User: How does an antibody grip a surface where greasy side chains alternate with polar amides and exposed backbone? That is the problem at this site on purine nucleoside phosphoramidase from Orientia.

The target sequence: MSIVTKSLSYDRNNVFAKILRNELSANIVYKDNKILAFHDINPIASTHILVIPNGEYIDYCDFLSKASSDDICHYFSTINSMVKQFKLDQSGFKLVTHNGKGGGQEIPHFHTHIISNQKIESN

The starting antibody Fv: VH: EVQLQQSGPELVKPGASVKMSCKASGYDFIRFGIHWNKQSHGKSLEWIGYIYPGFGTTGYNHKFKGKATLTVDKSSSTAYMDVRTLTSEDSAVYYCGRDYLGAIDYWGQGTTLTVSS VL: DVLMTQTPLSLPVSLGDQASISCRSSQTLLYYNGNNLLEWYLQKPGQSPKLLIYKASNRASGVPDRFSGSGSGTDFTLKISRVEAEDLGVYYCFQILYYPFTFGGGTKLEIK

The predicted pose of the binder on its target:
Amino acid sequence: MSIVTKSLSYDRNNVFAKILRNELSANIVYKDNKILAFHDINPIASTHILVIPNGEYIDYCDFLSKASSDDICHYFSTINSMVKQFKLDQSGFKLVTHNGKGGGQEIPHFHTHIISNQKIESN
Amino acid sequence: EVQLQQSGPELVKPGASVKMSCKASGYDFIRFGIHWNKQSHGKSLEWIGYIYPGFGTTGYNHKFKGKATLTVDKSSSTAYMDVRTLTSEDSAVYYCGRDYLGAIDYWGQGTTLTVSS
Amino acid sequence: DVLMTQTPLSLPVSLGDQASISCRSSQTLLYYNGNNLLEWYLQKPGQSPKLLIYKASNRASGVPDRFSGSGSGTDFTLKISRVEAEDLGVYYCFQILYYPFTFGGGTKLEIK
Repeated sequence: MSIVTKSLSYDRNNVFAKILRNELSANIVYKDNKILAFHDINPIASTHILVIPNGEYIDYCDFLSKASSDDICHYFSTINSMVKQFKLDQSGFKLVTHNGKGGGQEIPHFHTHIISNQKIESN
Repeated sequence: EVQLQQSGPELVKPGASVKMSCKASGYDFIRFGIHWNKQSHGKSLEWIGYIYPGFGTTGYNHKFKGKATLTVDKSSSTAYMDVRTLTSEDSAVYYCGRDYLGAIDYWGQGTTLTVSS
Repeated sequence: DVLMTQTPLSLPVSLGDQASISCRSSQTLLYYNGNNLLEWYLQKPGQSPKLLIYKASNRASGVPDRFSGSGSGTDFTLKISRVEAEDLGVYYCFQILYYPFTFGGGTKLEIK
């Protein structure tokens, strides 16, 4: 009988880890050696982008506790660059992170949603 | 209306390079990626790569890495593809297409490339 | 690379017939969110391809409801309930889950 231990360590088999290793594709918007940003394939707005650090961080608290100050700054500075590139600083946007099961986190790799407030036309 | 207008046909000699264009109109160019596909005469389509105009982020089919180079000019809403060191096997119709969530929802009319000595 | 196998290679039909085209992938196309990342395109003679179906079963804008896509994992089907003359051409499936993205070899829908 195996005892299943969850959420105590980073699970390298999560889908975002696979995307980072190019084992799965994503609709990539931005990529550098520290972060990856890609379109959510089921968007709730005209702009819906997922931003992830390349590092192995389970959730928001894990990222803020373990990442270097430079990496944290780069992560949020790059989000700002994408917001400006898409002119969302003019039209308005949300940044959302779902943390833990109670916050609705489905993928145990820290990520931030960039969401515009404009609704997507049907499809 | 979304439109992708590609540059005209090219007749070139082996060993040369060609740069073809894809001018986008009717939508916000920086919000959507551009795919490039190759179709040799009588054959299926082959994916070359994509480019996202915002930061110029690219992804290439390994078969075309070093062969094709994708760029954009944001000010003219135009995507470009350079194909280098041409051989007869590069003779094909090349299509650009707008990426929407991985689907290619609008296609250019194609650029016919003929490589002949 | 993910191999996409279409059958049949050629499908002769009479107008008004139902047509069914199969696409099989060498790896599952089921994504973490439950979507199957498989698309169908129609290329009419002398024309660019046009998107018909995305995410295995969703019709693109302007596509008649006689077209339907189905399947999951590795097996996918495009059905045309009543073939019309404008439906003739070559149908391609296309997977977007794994790099490089790959097309099937095509199925030519033609008149008997």

Model: It has to cover the nonpolar groups while replacing the hydrogen bonds that polar groups otherwise make with water. Every structure and binding outcome here is a computational prediction, not a measurement. H: and L: mark heavy- and light-chain residues, target residues have no prefix, and numbering is sequential along each chain. Each variant is built on and compared with the best design so far, the reference.

User: Is binding diminished in the variant with H:F55S, H:D99Q and L:Y99K?

Model: Yes, predicted binding is greatly diminished. In the starting design, H:F55 rests against Y30, S81, M82 and Q85, H:D99 hydrogen-bonds to N27, and L:Y99 covers S25 while bonding to the A26 backbone. The variant cannot be placed reliably, so its contacts are unknown. Removing two aromatic rings plausibly costs packing, but no edit can be singled out.

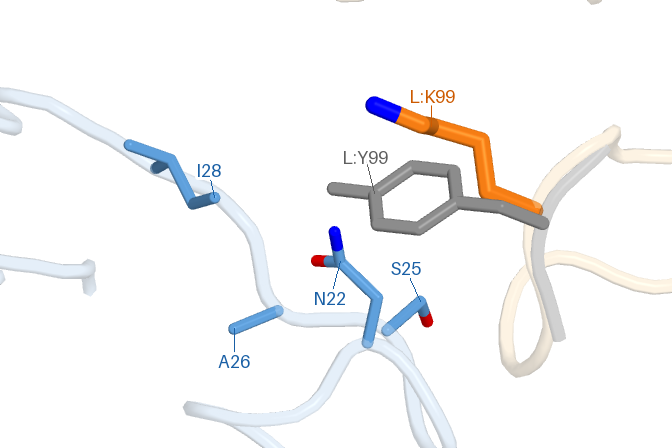
L:Y99K near N22, S25, A26 and I28, with the variant laid onto the earlier pose, the old side chain gray, the new one orange and target residues blue. In every panel, a dashed line is a polar contact in that particular model; the text goes by what most predictions agree on, which may be fewer bonds.

User: Are H:G54Q, H:T57I and L:Y31R together favourable or unfavourable?

Model: Strongly unfavourable, by prediction. In the reference, the H:G54 backbone bonds to Q85, H:T57 bonds to the V29 backbone, and L:Y31 lies against I41. Again no dependable bound arrangement emerges. Glutamine may crowd the glycine's space, isoleucine lacks threonine's hydroxyl, and arginine brings charge to a nonpolar neighbour; any of these could contribute.

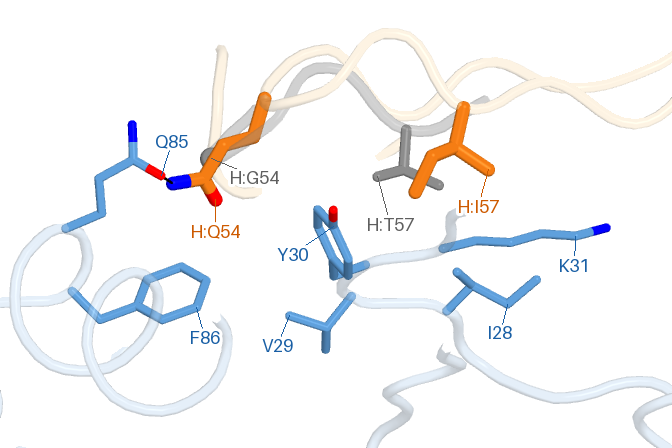
H:T57I and H:G54Q, with I28, V29, Y30, Q85 and F86.

User: Do H:D99N, H:G102Q and L:L97F make the antibody bind better?

Model: Yes, predicted binding goes up, and this variant becomes the reference. H:N99 keeps the hydrogen bond to N27 without aspartate's charge. Where H:G102 only grazes N27, H:Q102 lies against it and bonds to S25. L:F97, like the leucine, covers L24 and holds S25 through backbone hydrogen bonds.

Elsewhere, H:R31 gains a bond to Q118, and L:Y31 reaches L24 and bonds to the S25 backbone, while L:Y98 draws back from L24. Filling a polar gap with an amide is an appealing explanation, but the credit belongs to the three edits as a set.

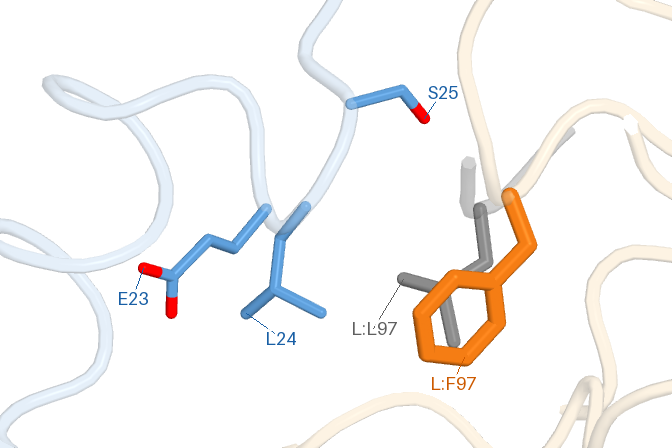
L:L97F beside E23, L24 and S25.

User: Is H:Y52D bad news for binding?

Model: Yes, modelled binding suffers badly. H:Y52 sits against V29 and hydrogen-bonds to H39, serving both a nonpolar and a polar partner. With aspartate, the antibody has no trustworthy placement. A short, charged side chain probably can neither span that distance nor cover the valine.

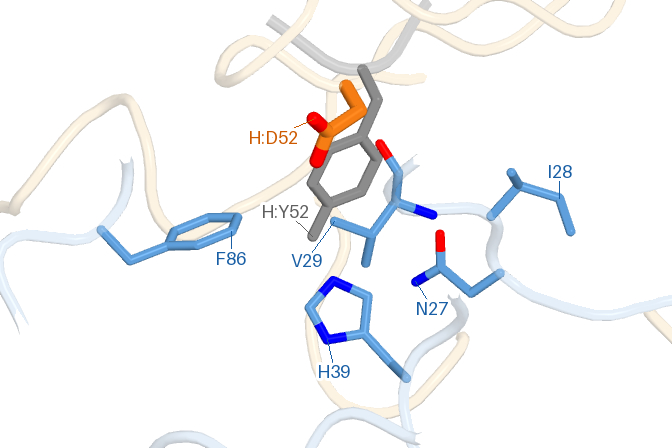
H:Y52D, with N27, I28, V29, H39 and F86.

User: What is the expected outcome of H:Y27R, H:D105T and L:S61D?

Model: Probably diminished binding. H:R27 turns a glancing contact with E121 into a salt bridge. Neither residue at H:105 engages the target steadily, and L:D61 loses the serine's faint touch on N123. H:R31 and H:Q102 gain hydrogen bonds, but H:Y52 loses its bond to H39, H:L101 leaves P43, and L:Y31 leaves L24. The new salt bridge apparently does not make up for the other changes.

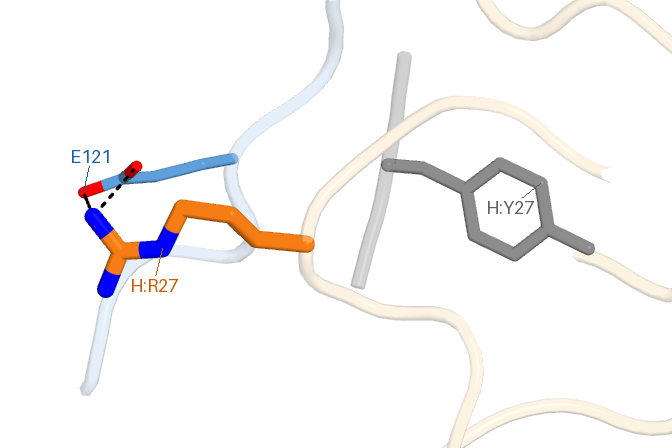
H:Y27R and E121, with the old binder laid onto the new pose.

User: Is binding diminished in the L:N33S variant?

Model: No, it is predicted to be enhanced, and the edit joins the reference. Asparagine and serine both merely brush I41 and N42. The contact gained is on the other chain, where H:F55 meets F86. Serine may subtly adjust its loop, but the local contacts do not explain the improvement.

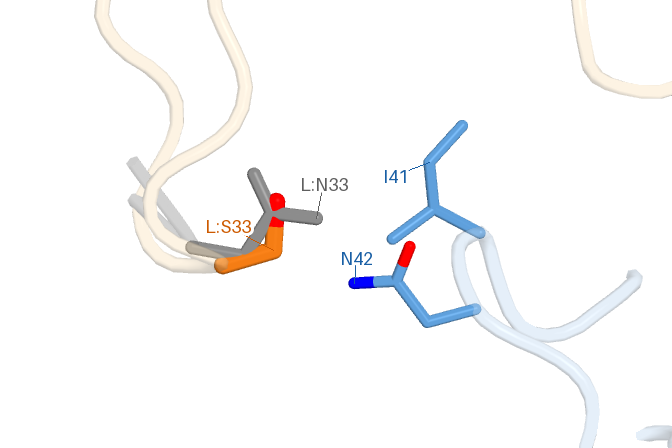
L:N33S near I41 and N42.

User: Is L:N35L favourable or unfavourable?

Model: Unfavourable, as computed. L:N35 hydrogen-bonds to N42, whereas leucine leans on I41 instead, and L:K55 also loses its bond to N42. This suggests that partnering the N42 amide is worth more than extra cover for I41, which already has several neighbours.

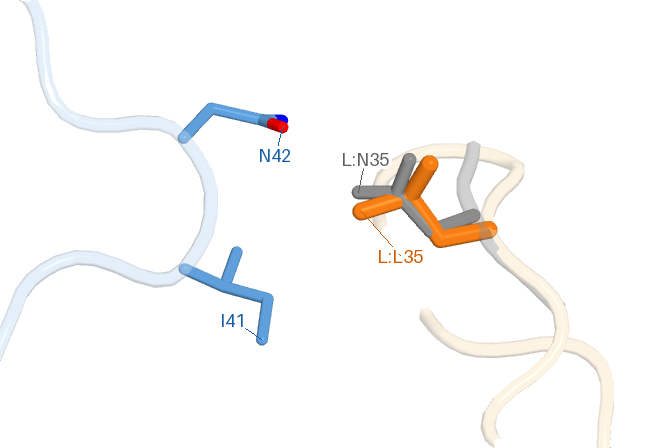
L:N35L beside I41 and N42.

User: Does H:D28E make the antibody bind better?

Model: No, predicted binding stays about the same, and the reference keeps H:D28. Neither acid makes lasting contact with the target, so lengthening the side chain while keeping its charge presumably changes little.

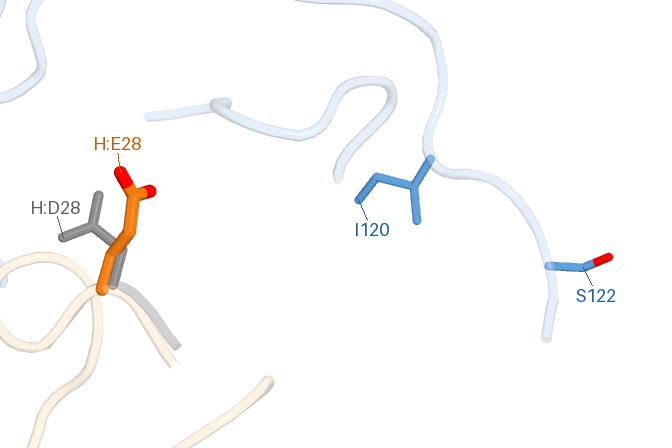
H:D28E, with I120 and S122.

User: Are H:Y27S, L:Y31F and L:Y98N bad news?

Model: Yes, computed binding suffers greatly. Without the tyrosine hydroxyl, L:F31 keeps L24 but loses the bond to the S25 backbone, along with the I41 contact. H:S27 gives up a light touch on E121, and L:N98 only skims N22 through S25, much as the tyrosine skims E23 and L24. Contacts with N123 appear elsewhere, but H:Q102 releases S25 and H:F55 leaves F86. A looser hold on S25 may matter, though the edits are not separated here.

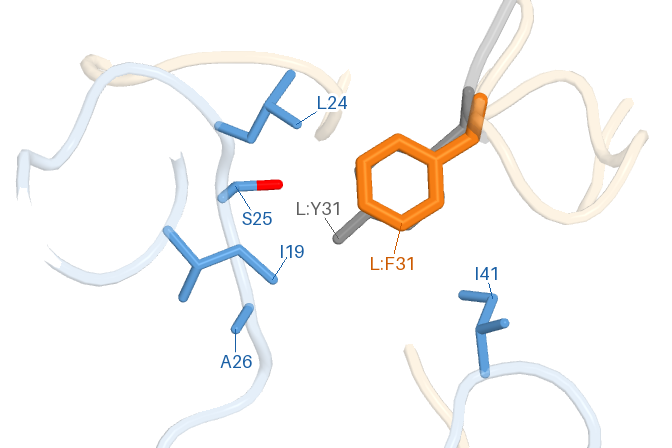
L:Y31F, with I19, L24, S25, A26 and I41.

User: What is the expected outcome of H:G26L, L:Y32H and L:Y99R?

Model: Probably much weaker binding. L:R99 bonds to N22, abandoning the tyrosine's contacts with S25 and the A26 backbone. L:H32 still meets V15, and H:26 remains marginal near the target's C-terminus. Some packing appears elsewhere, but H:Y52 and L:Y31 lose their hydrogen bonds and H:F55 leaves F86. Both variants with a positive charge at L:99 fare poorly, which hints that tyrosine suits it, although each carries other edits.

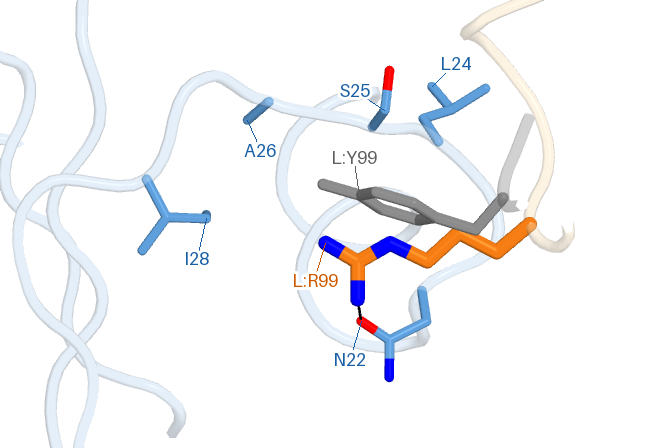
L:Y99R, with N22, L24, S25, A26 and I28.

User: Is binding diminished in the L:S33P variant?

Model: Yes, sharply, according to the prediction. Proline loses the serine's slight contact with I41 and N42, L:Y32 gains I41, and H:F55 loses F86. These shifts seem too small to explain the drop. Since asparagine, serine and proline fare so differently while hardly engaging the target, this position may act through loop shape, which proline's ring restricts.

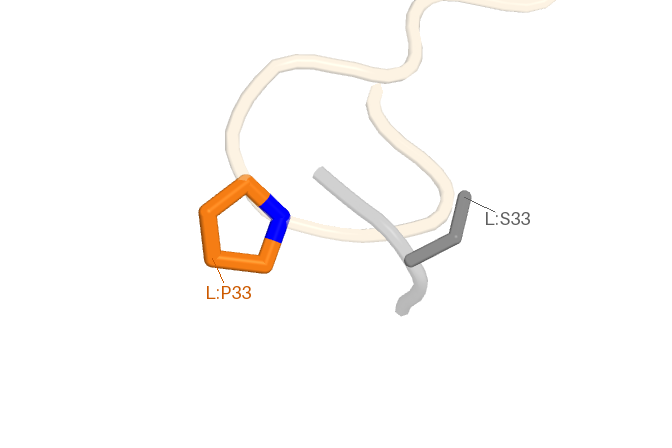
L:S33P, with the old binder laid onto the new pose and no target residue near enough to draw.

User: Is H:R31L favourable or unfavourable?

Model: Unfavourable in the prediction. H:R31 lies along F86 and hydrogen-bonds to its backbone and to Q118. Leucine preserves the packing but cannot make those bonds, and H:F55 slips off V29 and F86. The position appears to benefit from both arginine's hydrocarbon stem and its polar tip.

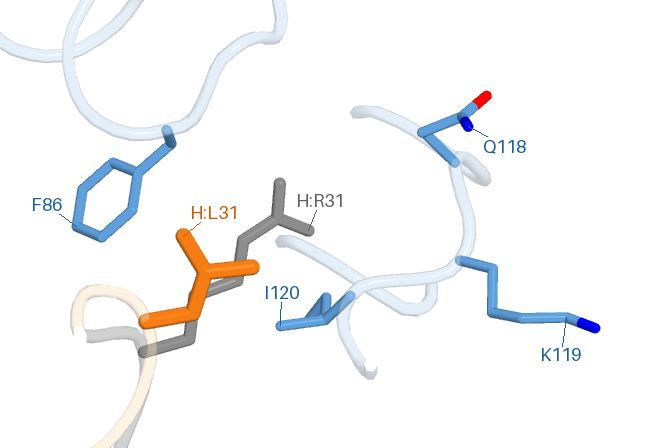
H:R31L, with F86, Q118, K119 and I120.

User: Does L:Y31M make the antibody bind better?

Model: No, it is predicted to bind far worse. L:Y31 spans L24 and I41 while bonding to the S25 backbone; methionine retains only I41. L:Y98 moves against L24, and H:F55 loses F86. This lone edit suggests that a ring bearing a hydroxyl matters here, consistent with the combined variants carrying arginine or phenylalanine.

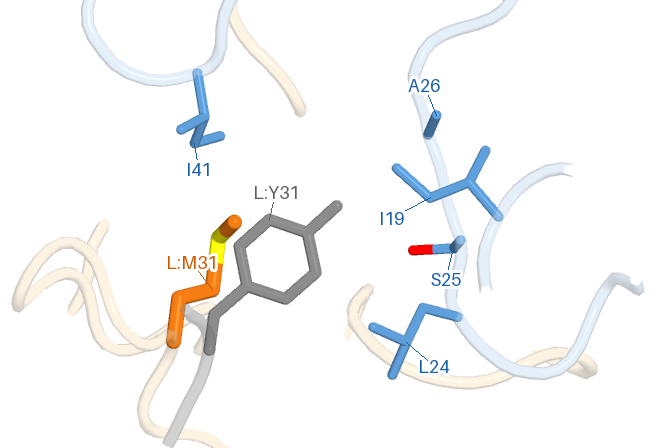
L:Y31M, with I19, L24, S25, A26 and I41.

User: Are H:R31N, H:T57V and L:Y32K bad news?

Model: Yes, expected binding falls steeply. H:N31 still touches F86 but lacks arginine's hydrogen bonds, perhaps because it is too short. H:V57 trades the bond to the V29 backbone for nonpolar contact with I28 and Y30, and L:K32 loses the tyrosine's hold on V15. L:Y31 picks up V15 but drops its bond to S25, L:Y98 gains L24, and H:F55 leaves F86. The added packing seems a poor exchange for the lost bonds, though the blame cannot be divided.

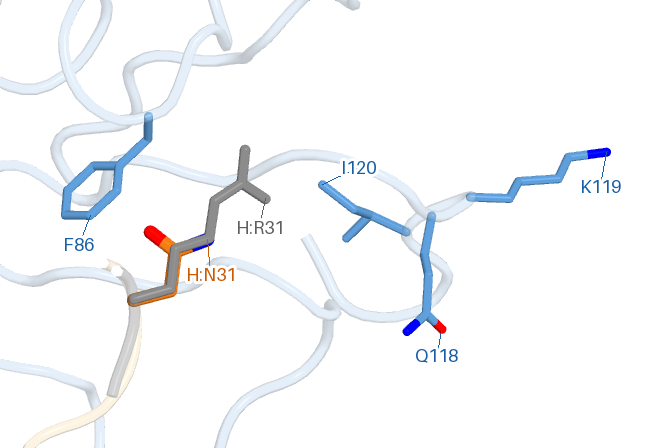
H:R31N, with F86, Q118, K119 and I120.

User: Which design comes out best overall?

Model: The one carrying H:D99N, H:G102Q, L:L97F and L:N33S. It is predicted to bind far better than the start, with moderate confidence in the modelled interface.

Its sequence: VH: EVQLQQSGPELVKPGASVKMSCKASGYDFIRFGIHWNKQSHGKSLEWIGYIYPGFGTTGYNHKFKGKATLTVDKSSSTAYMDVRTLTSEDSAVYYCGRNYLQAIDYWGQGTTLTVSS VL: DVLMTQTPLSLPVSLGDQASISCRSSQTLLYYSGNNLLEWYLQKPGQSPKLLIYKASNRASGVPDRFSGSGSGTDFTLKISRVEAEDLGVYYCFQIFYYPFTFGGGTKLEIK

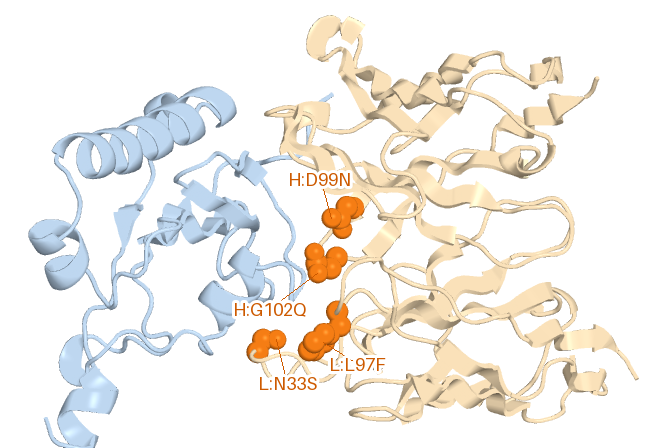
The whole final complex, with the target pale blue, the binder pale orange and side chains that differ from the start as orange spheres.

User: What does this target want from a binder?

Model: The predictions favour side chains that combine packing with hydrogen bonding. Single edits support tyrosine at H:52 for V29 and H39, tyrosine at L:31 for L24, I41 and the S25 backbone, and arginine at H:31 for F86 and Q118. They also favour asparagine at L:35 to partner N42, and serine at L:33.

With less certainty, since the evidence comes from combined edits, they favour an aromatic H:F55 against the patch around Y30, M82 and F86, with small H:G54 and hydroxyl-bearing H:T57 beside it. The same caution applies to the amides H:N99 and H:Q102 near N27, the rings L:F97 and L:Y99 along L24 to A26, and L:Y32 on V15.

They argue against replacing interface aromatics with charged residues, putting proline at L:33, or giving up an established hydrogen bond for nonpolar contact alone.